# Nanobody side chains at a surface of phosphopantetheine adenylyltransferase

The surface covered by the nanobody was made up of helices, short stretches of strand and connecting loops, and mixed hydrophobic with charged residues. It belonged to the target, bacterial phosphopantetheine adenylyltransferase, an enzyme of coenzyme A biosynthesis. Every structure described here, and every gain, loss or lack of change, was estimated by computation rather than measured.

Target sequence: MGNAVIYPGSFDPPTEGHMNVIERASKVFDRVIVAVAINSTKQSVFTPDERVSLLKKIFKDNASIEVDKFEDRLLVDYAKSKKVNVIIRGLRTVSDYEFENQMSLANRKLAPNIEILFMMAESRYSHFSSSLIKEIARLGGPVEGMLDPSIAKKLKEKLLK

Starting nanobody: QVQLQESGGGSVQAGGSLRLSCVASGSVSGIQFMDWYRQAPGKQRELVAGITRDGRTYYGDFVKGRFTISRDNAKNTVYLQMDSLKPEDTAVYYCAARGRIDFDDYKVYWGHGTQVTVSS

Predicted structure:
């Protein structure tokens, strides 16, 4: 296998910012594992299977991109299980960097053979987290341009219930 | 959601020992990491030690074997045993708690801190 990377996230829902990182990573690495992280102690809008299905549909024509899920384990333990030594994270803001740096310190101490790389968000996506997008949608605000149109429709349907 | 209460700080002579405790309460089932950080006046907050739910430990480079972190899962409490204390260890020590993987909600819970003062 060539150079592989794991891009982990909740993807609840997948956003245009996530798609941008995945696409850019696929140009640098031979294999990108988009890993849906399941936090069993947190409510999500989309089920893990729904999130995987959305991502697989979007990237169905790109053989470099693989979609997986993992639950209730440390990110570094998941990476070891996939025999992948590189994890990529997106950065949008200074506060994201501070948090990600603290997480990286712990991860490097726990698994020194695993490298964590950061990809800077394009400016047009730097303001939009999944959490913010969900809040905008709950308030009836527009989310087009932040989400794939089909995902935006499904998000609005989920939040009306 | 998660509340953290530190105790055990105080004043000690160089070469002495202190044991810090941090009790977590509230919605603790999602906590995977419990850490100690410290901040001296005019410096950035720095990692002292951390422990995962399954017991793996990690330490800041300056510790050099002088501090030991441990955990009592039944009491949701972490301890920091600090031996061979030096004046440069003088700082406010903060307990922190972090969940498992939550890439959309980077929530770190912080205690209010406990002062450690080491006199020469």
């Amino acid at each position: 296998m060539g150079n592989a990377v794991i891009y982990p996230g909740s993807f609840d829902p997948p956003t245009e910012g996530h798609m941008n990182v995945i696409e850019r990573a696929s140009k640098v690495f031979d294999r990108v594992i988009v890993a849906v992280a399941i936090n069993s102690t947190k409510q999500s809008v989309f089920t893990p299977d729904e999130r995987v299905s959305l991502l697989k549909k979007i990237f169905k024509d790109n053989a470099s991109i693989e979609v997986d899920k993992f639950e209730d384990r440390l990110l570094v333990d998941y990476a070891k299980s996939k025999k992948v030594n590189v994890i990529i994270r997106g950065l949008r803001t200074v506060s994201d960097y501070e948090f990600e740096n603290q997480m990286s310190l712990a991860n490097r101490k726990l698994a020194p053979n695993i490298e964590i790389l950061f990809m800077m968000a394009e400016s047009r996506y730097s303001h939009f987290s999944s959490s913010l997008i969900k809040e905008i949608a709950r308030l009836g605000g527009p989310v087009e341009g932040m989400l794939d149109p089909s995902i935006a429709k499904k998000l609005k349907e989920k939040l009306l219930k | 959601q998660v509340q953290l209460q530190e105790s055990g700080g105080g004043s000690v002579q160089a070469g002495g020992s202190l044991r810090l405790s941090c009790v977590a309460s509230g919605s603790v089932s999602g906590i995977q990491f419990m850490d100690w950080y410290r901040q001296a006046p005019g410096k950035q907050r720095e990692l002292v030690a951390g422990i995962t739910r399954d017991g793996r430990t990690y330490y800041g480079d300056f510790v050099k074997g002088r501090f030991t972190i441990s955990r009592d899962n039944a009491k949701n409490t972490v301890y920091l045993q600090m031996d061979s204390l030096k004046p440069e260890d003088t700082a406010v020590y903060y307990c922190a708690a972090r969940g498992r993987i939550d890439f959309d909600d980077y929530k770190v819970y912080w205690g209010h801190g406990t002062q450690v003062t080491v006199s020469s």

Residues were numbered sequentially along each chain, not by an antibody scheme. Each candidate was made from, and compared with, the best design so far, called the template. All replacements were in the binder.

## 1. R56Y and I101L

In CDR2, Arg56 formed a salt bridge with target Asp77 and lay against Leu110, while Ile101 in CDR3 contacted target Leu75. Replacing both was predicted to be strongly deleterious. No reliable pose emerged. Tyrosine could not preserve the salt bridge and leucine branches differently from isoleucine, so either may have been responsible.

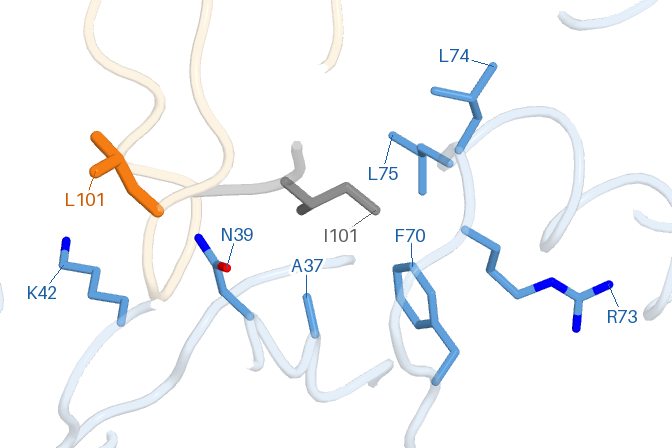
I101L laid onto the earlier pose near target Ala37, Leu74 and Leu75, with the old side chain gray, the new one orange and target residues blue. Each close-up shows one of several predicted models, with close polar atoms joined by dashes; a bond that most other predictions lack is treated as absent in the text.

## 2. Y59V and Y106D

Tyr59 in CDR2 only grazed target Lys109, and Tyr106 in CDR3 rested on target Phe99. The pair of replacements was computed to be neutral. Val59 remained peripheral and, in a shifted pose, Asp106 hydrogen-bonded to target Asn39, perhaps offsetting the lost aromatic packing.

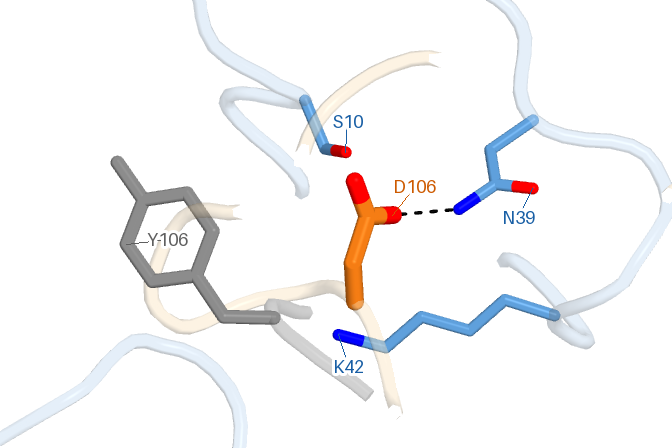
Y106D near target Ser10, Asn39 and Lys42, with the old binder laid onto the new pose.

## 3. R56K

This candidate kept the positive charge with which Arg56 met target Asp77, beside Leu110. The modelled interaction got weaker. Lys56 retained the salt bridge and packed against target Leu74 and Leu110, so the contacts offered no clear explanation. Arginine's flat guanidinium group may pair better with the carboxylate.

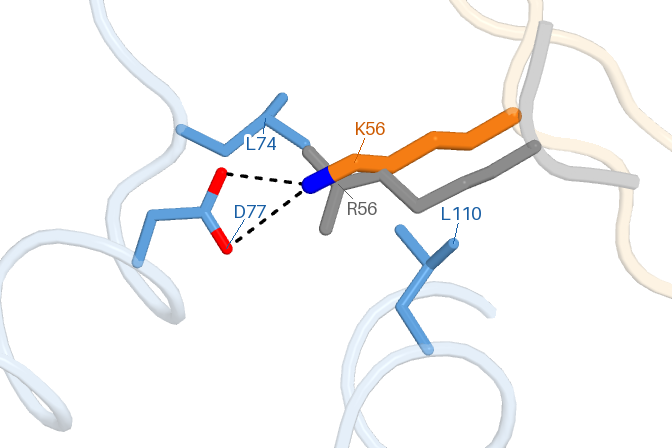
R56K with target Leu74, Asp77 and Leu110.

## 4. Y59D and F103Y

Tyr59, at the edge of target Lys109, was replaced along with CDR3 Phe103, which leaned on target Arg89. The candidate ranked level with the template. Asp59 stayed marginal, whereas Tyr103 packed among target Pro8, Gly9, Ala37, Leu75 and Arg89 and made a backbone hydrogen bond with Arg89. Broader contact thus brought no net predicted gain.

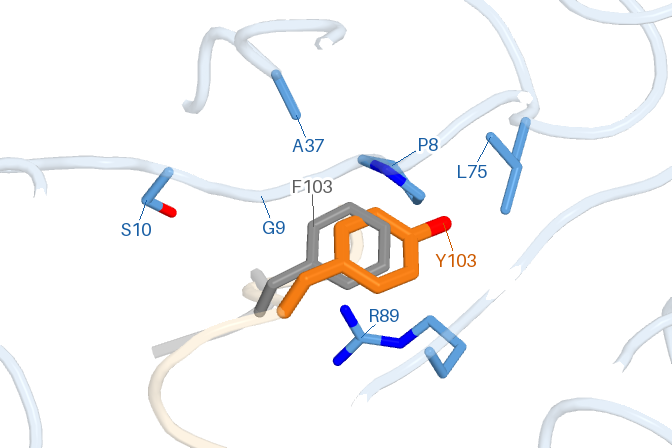
F103Y with target Pro8, Gly9, Ser10, Ala37, Leu75 and Arg89.

## 5. R98I

Arg98, near the start of CDR3, lay against target Met103. Isoleucine here was computed to be highly unfavorable, and the binder could no longer be placed with confidence. Although methionine is hydrophobic, a nonpolar, β-branched neighbor may have suited this part of the loop poorly.

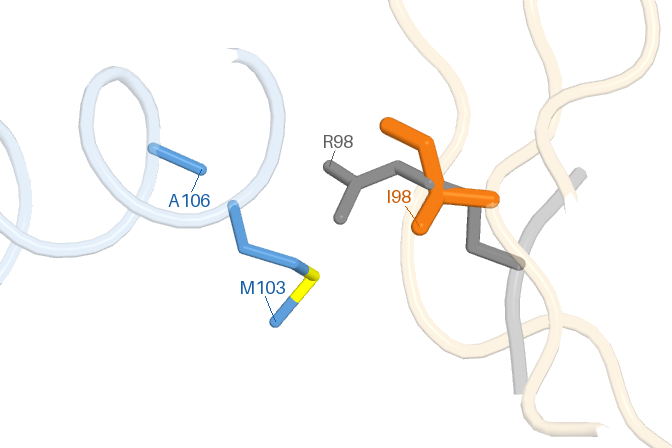
R98I with target Met103 and Ala106.

## 6. R100G

This replacement removed the CDR3 side chain with which Arg100 contacted target Asp72. It was predicted to be beneficial, and the candidate became the template. Gly100 only brushed target Phe99 and Met103, but the pose shifted: binder Arg98 left Met103 for Phe99 and the backbone of Gln102, and binder Arg56 reached target Leu74. Glycine's small size and backbone freedom probably let the loop settle differently.

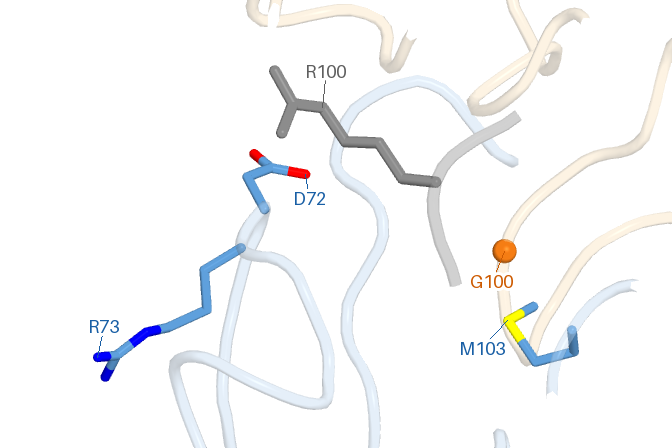
R100G with target Asp72, Arg73 and Met103.

## 7. R98N and F103L

Arg98 now packed against target Phe99 and Gln102 and hydrogen-bonded to the latter, while Phe103 scarcely reached target Lys42. With both replaced, the modelled interaction got stronger, and both were carried into the template. Asn98 kept the Phe99 contact, Leu103 made a backbone hydrogen bond with Lys42, and binder Asp104 gained contact with target Ser10. Smaller side chains may have eased the fit of CDR3, although neither was tested alone.

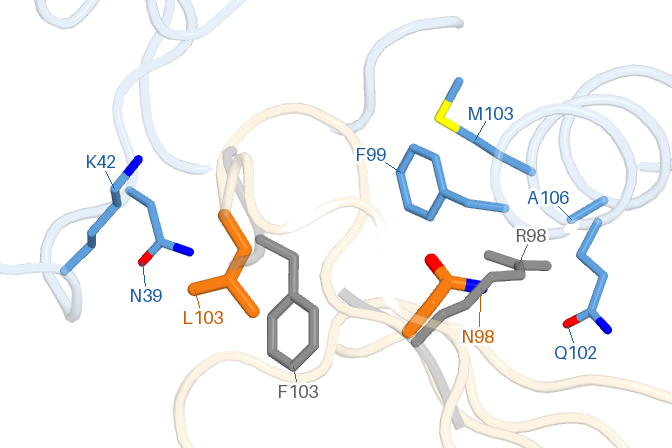
R98N and F103L with target Asn39, Lys42, Phe99, Gln102 and Met103.

## 8. G100L

Leucine took the place of Gly100, which had only slight contact with target Phe99 and Met103. The candidate ranked lower. Leu100 merely skimmed target Lys42, and binder Ile101 moved from target Pro8 and Arg89 to Asn39 and Asp72. The added bulk seemed to displace its neighbor without packing usefully itself.

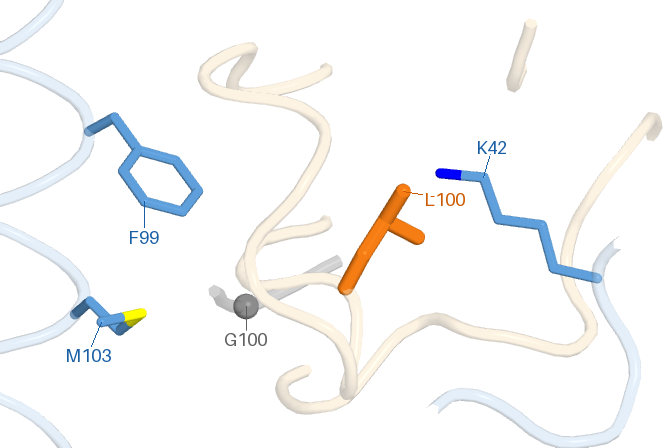
G100L with target Lys42, Phe99 and Met103.

## 9. T57V

Thr57 in CDR2 sat at the fringe of target Leu110. Exchanging its hydroxyl for a methyl group was predicted to be neutral. Val57 had no persistent target contact, suggesting that this side chain contributed little.

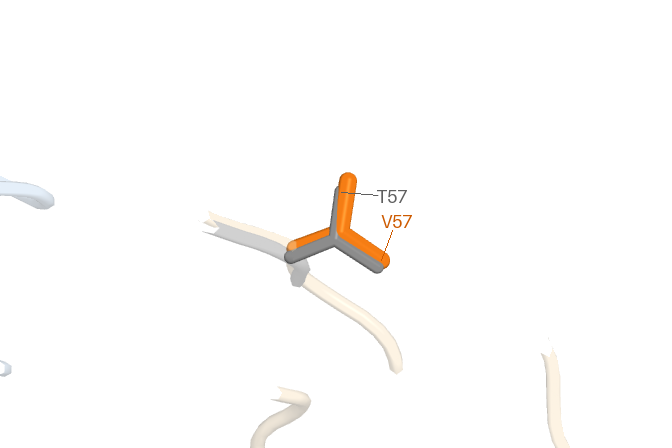
T57V, with no target residue close enough to be drawn.

## 10. Y58F and L103Y

Tyr58 in CDR2 covered target Ala106, Lys109 and Leu110, and Leu103 had its backbone hydrogen bond with target Lys42. Together the replacements were computed to be unfavorable. Phe58 kept the same partners. Tyr103 instead reached target Gly9, Leu75, Arg89, Phe99 and Met103, while binder Ile101 lost Pro8 and Arg89. In this template the ring may have competed with Ile101, though the missing hydroxyl at position 58 could also have mattered.

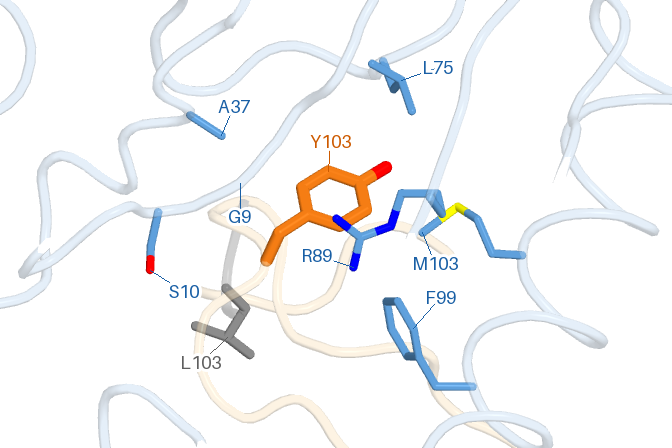
L103Y near target Gly9, Leu75, Arg89, Phe99 and Met103, with the old binder laid onto the new pose.

## 11. T52Y and Y106R

Thr52 in CDR2 touched target Leu74 and Leu110, and Tyr106 lay on target Asp96 and Phe99. The modelled interaction was essentially unchanged by the pair. Tyr52 hydrogen-bonded to the Leu74 backbone but lost Leu110. Arg106 formed salt bridges with target Asp96 and Glu100, yet approached target Arg89 and Arg92, so repulsion may have cancelled the attraction.

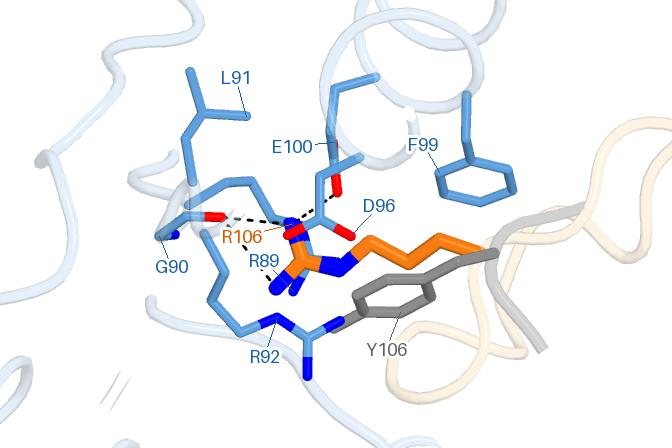
Y106R with target Arg89, Arg92, Asp96, Phe99 and Glu100.

## 12. K107E and V108I

Late in CDR3, Lys107 hardly touched target Phe99, whereas Val108 nestled against target Glu98, Phe99 and Gln102. This combination was predicted to be deleterious. Glu107 remained peripheral and Ile108 lost Glu98. The larger side chain, or the charge reversal near an acidic helix, could have been the cause.

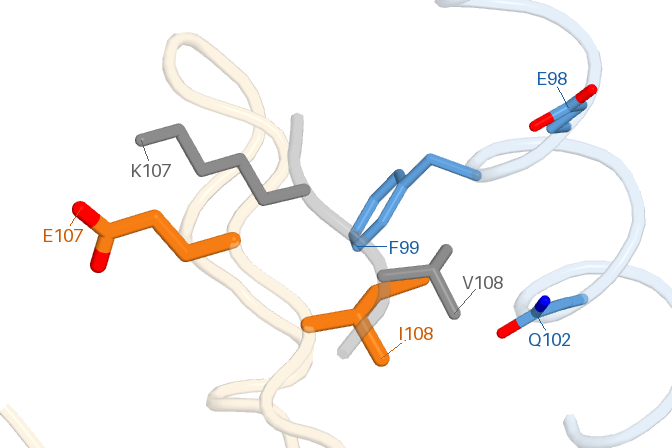
V108I and K107E with target Glu98, Phe99 and Gln102.

## 13. V108L

Here only Val108 was replaced, at its site among target Glu98, Phe99 and Gln102. The modelled interaction got weaker. Leu108 lost Phe99, and binder Leu103 lost its bond with target Lys42. Together with the previous candidate, this suggested a site sized for valine.

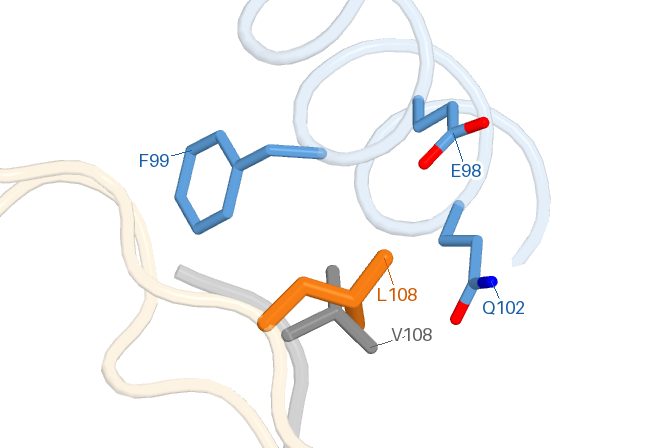
V108L with target Glu98, Phe99 and Gln102.

## 14. G30S

Gly30 in CDR1 made glancing contact with target Asn39 and Thr41. Serine left the ranking about where it was. It found no stable partner, so the position probably lay outside the core of the interface.

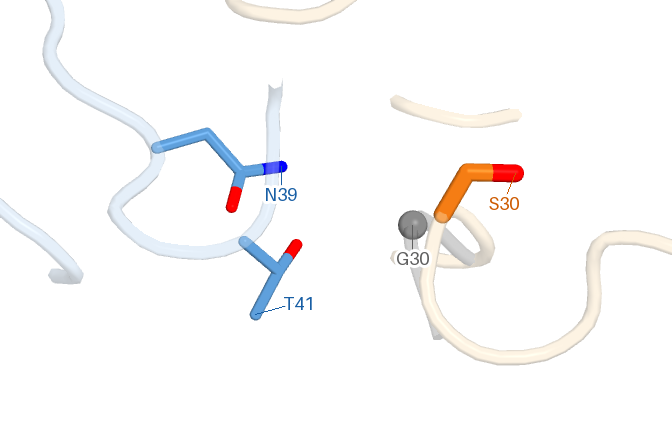
G30S with target Asn39 and Thr41.

## 15. Y58E

Glutamate replaced the ring that Tyr58 laid across target Ala106, Lys109 and Leu110. The candidate ranked far lower and gave no dependable pose. Any attraction to Lys109 apparently could not make up for removing an aromatic cover from a largely nonpolar patch.

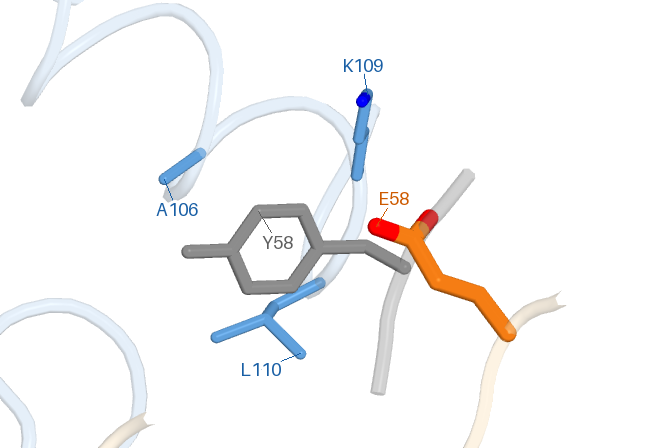
Y58E with target Ala106, Lys109 and Leu110.

## 16. G100Q

Gly100, just within reach of target Phe99 and Met103, was exchanged for a polar side chain. The replacement was predicted to be severely deleterious. Gln100 held no lasting target contact, and binder Ile101 again lost target Pro8 and Arg89. As with leucine, a side chain here appeared to disturb the seating of CDR3.

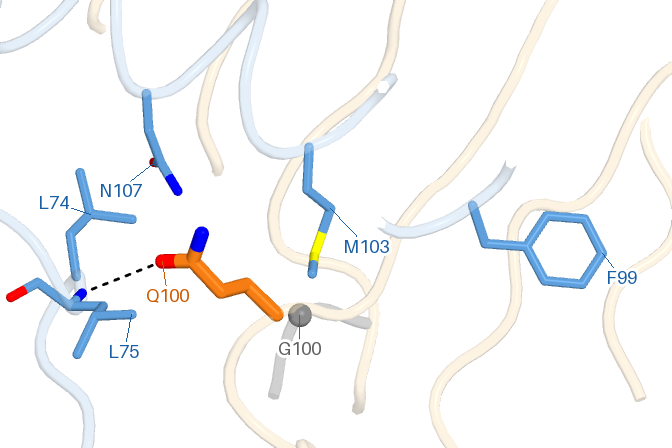
G100Q with target Leu74, Leu75, Phe99, Met103 and Asn107.

## The resulting design and the preferences of the target

The best design was candidate 7, carrying R98N, R100G and F103L. It ranked far higher than the starting nanobody, and its interface was predicted with confidence.

Final nanobody: QVQLQESGGGSVQAGGSLRLSCVASGSVSGIQFMDWYRQAPGKQRELVAGITRDGRTYYGDFVKGRFTISRDNAKNTVYLQMDSLKPEDTAVYYCAANGGIDLDDYKVYWGHGTQVTVSS

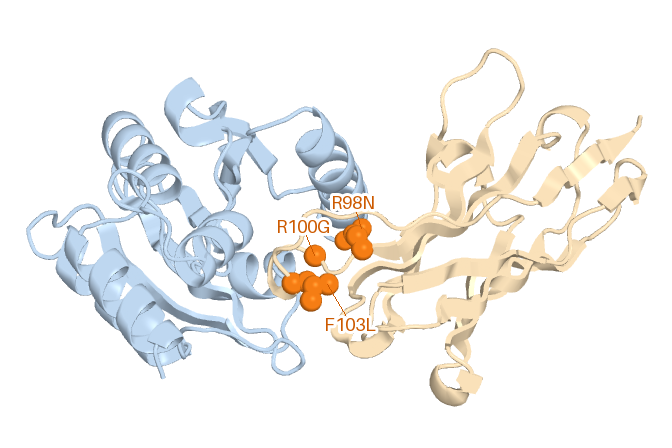
The final complex, with the target pale blue, the binder pale orange and side chains that differ from the start shown as orange spheres.

In CDR2, the predictions favored an aromatic ring at position 58 over target Ala106, Lys109 and Leu110, and arginine at 56 opposite target Asp77. In CDR3 they favored glycine at 100, beside a hydrophobic Ile101 seated among target Pro8, Ala37, Leu75, Arg89 and Met103. They also favored a small polar Asn98 paired with Leu103, and a compact valine at 108 against target Phe99. Binder Asp61 and Asp104 formed salt bridges with target Lys109 and Lys42, respectively, but were never varied.

Binder positions 30, 52, 57, 59 and 106 tolerated the replacements tried, some only tested in pairs, without benefit. The predictions argued against glutamate at 58, lysine at 56, isoleucine at 98, bulky side chains at 100 and enlargement at 108. Overall, they favored leaving CDR3 room to settle against the target over adding side-chain bulk.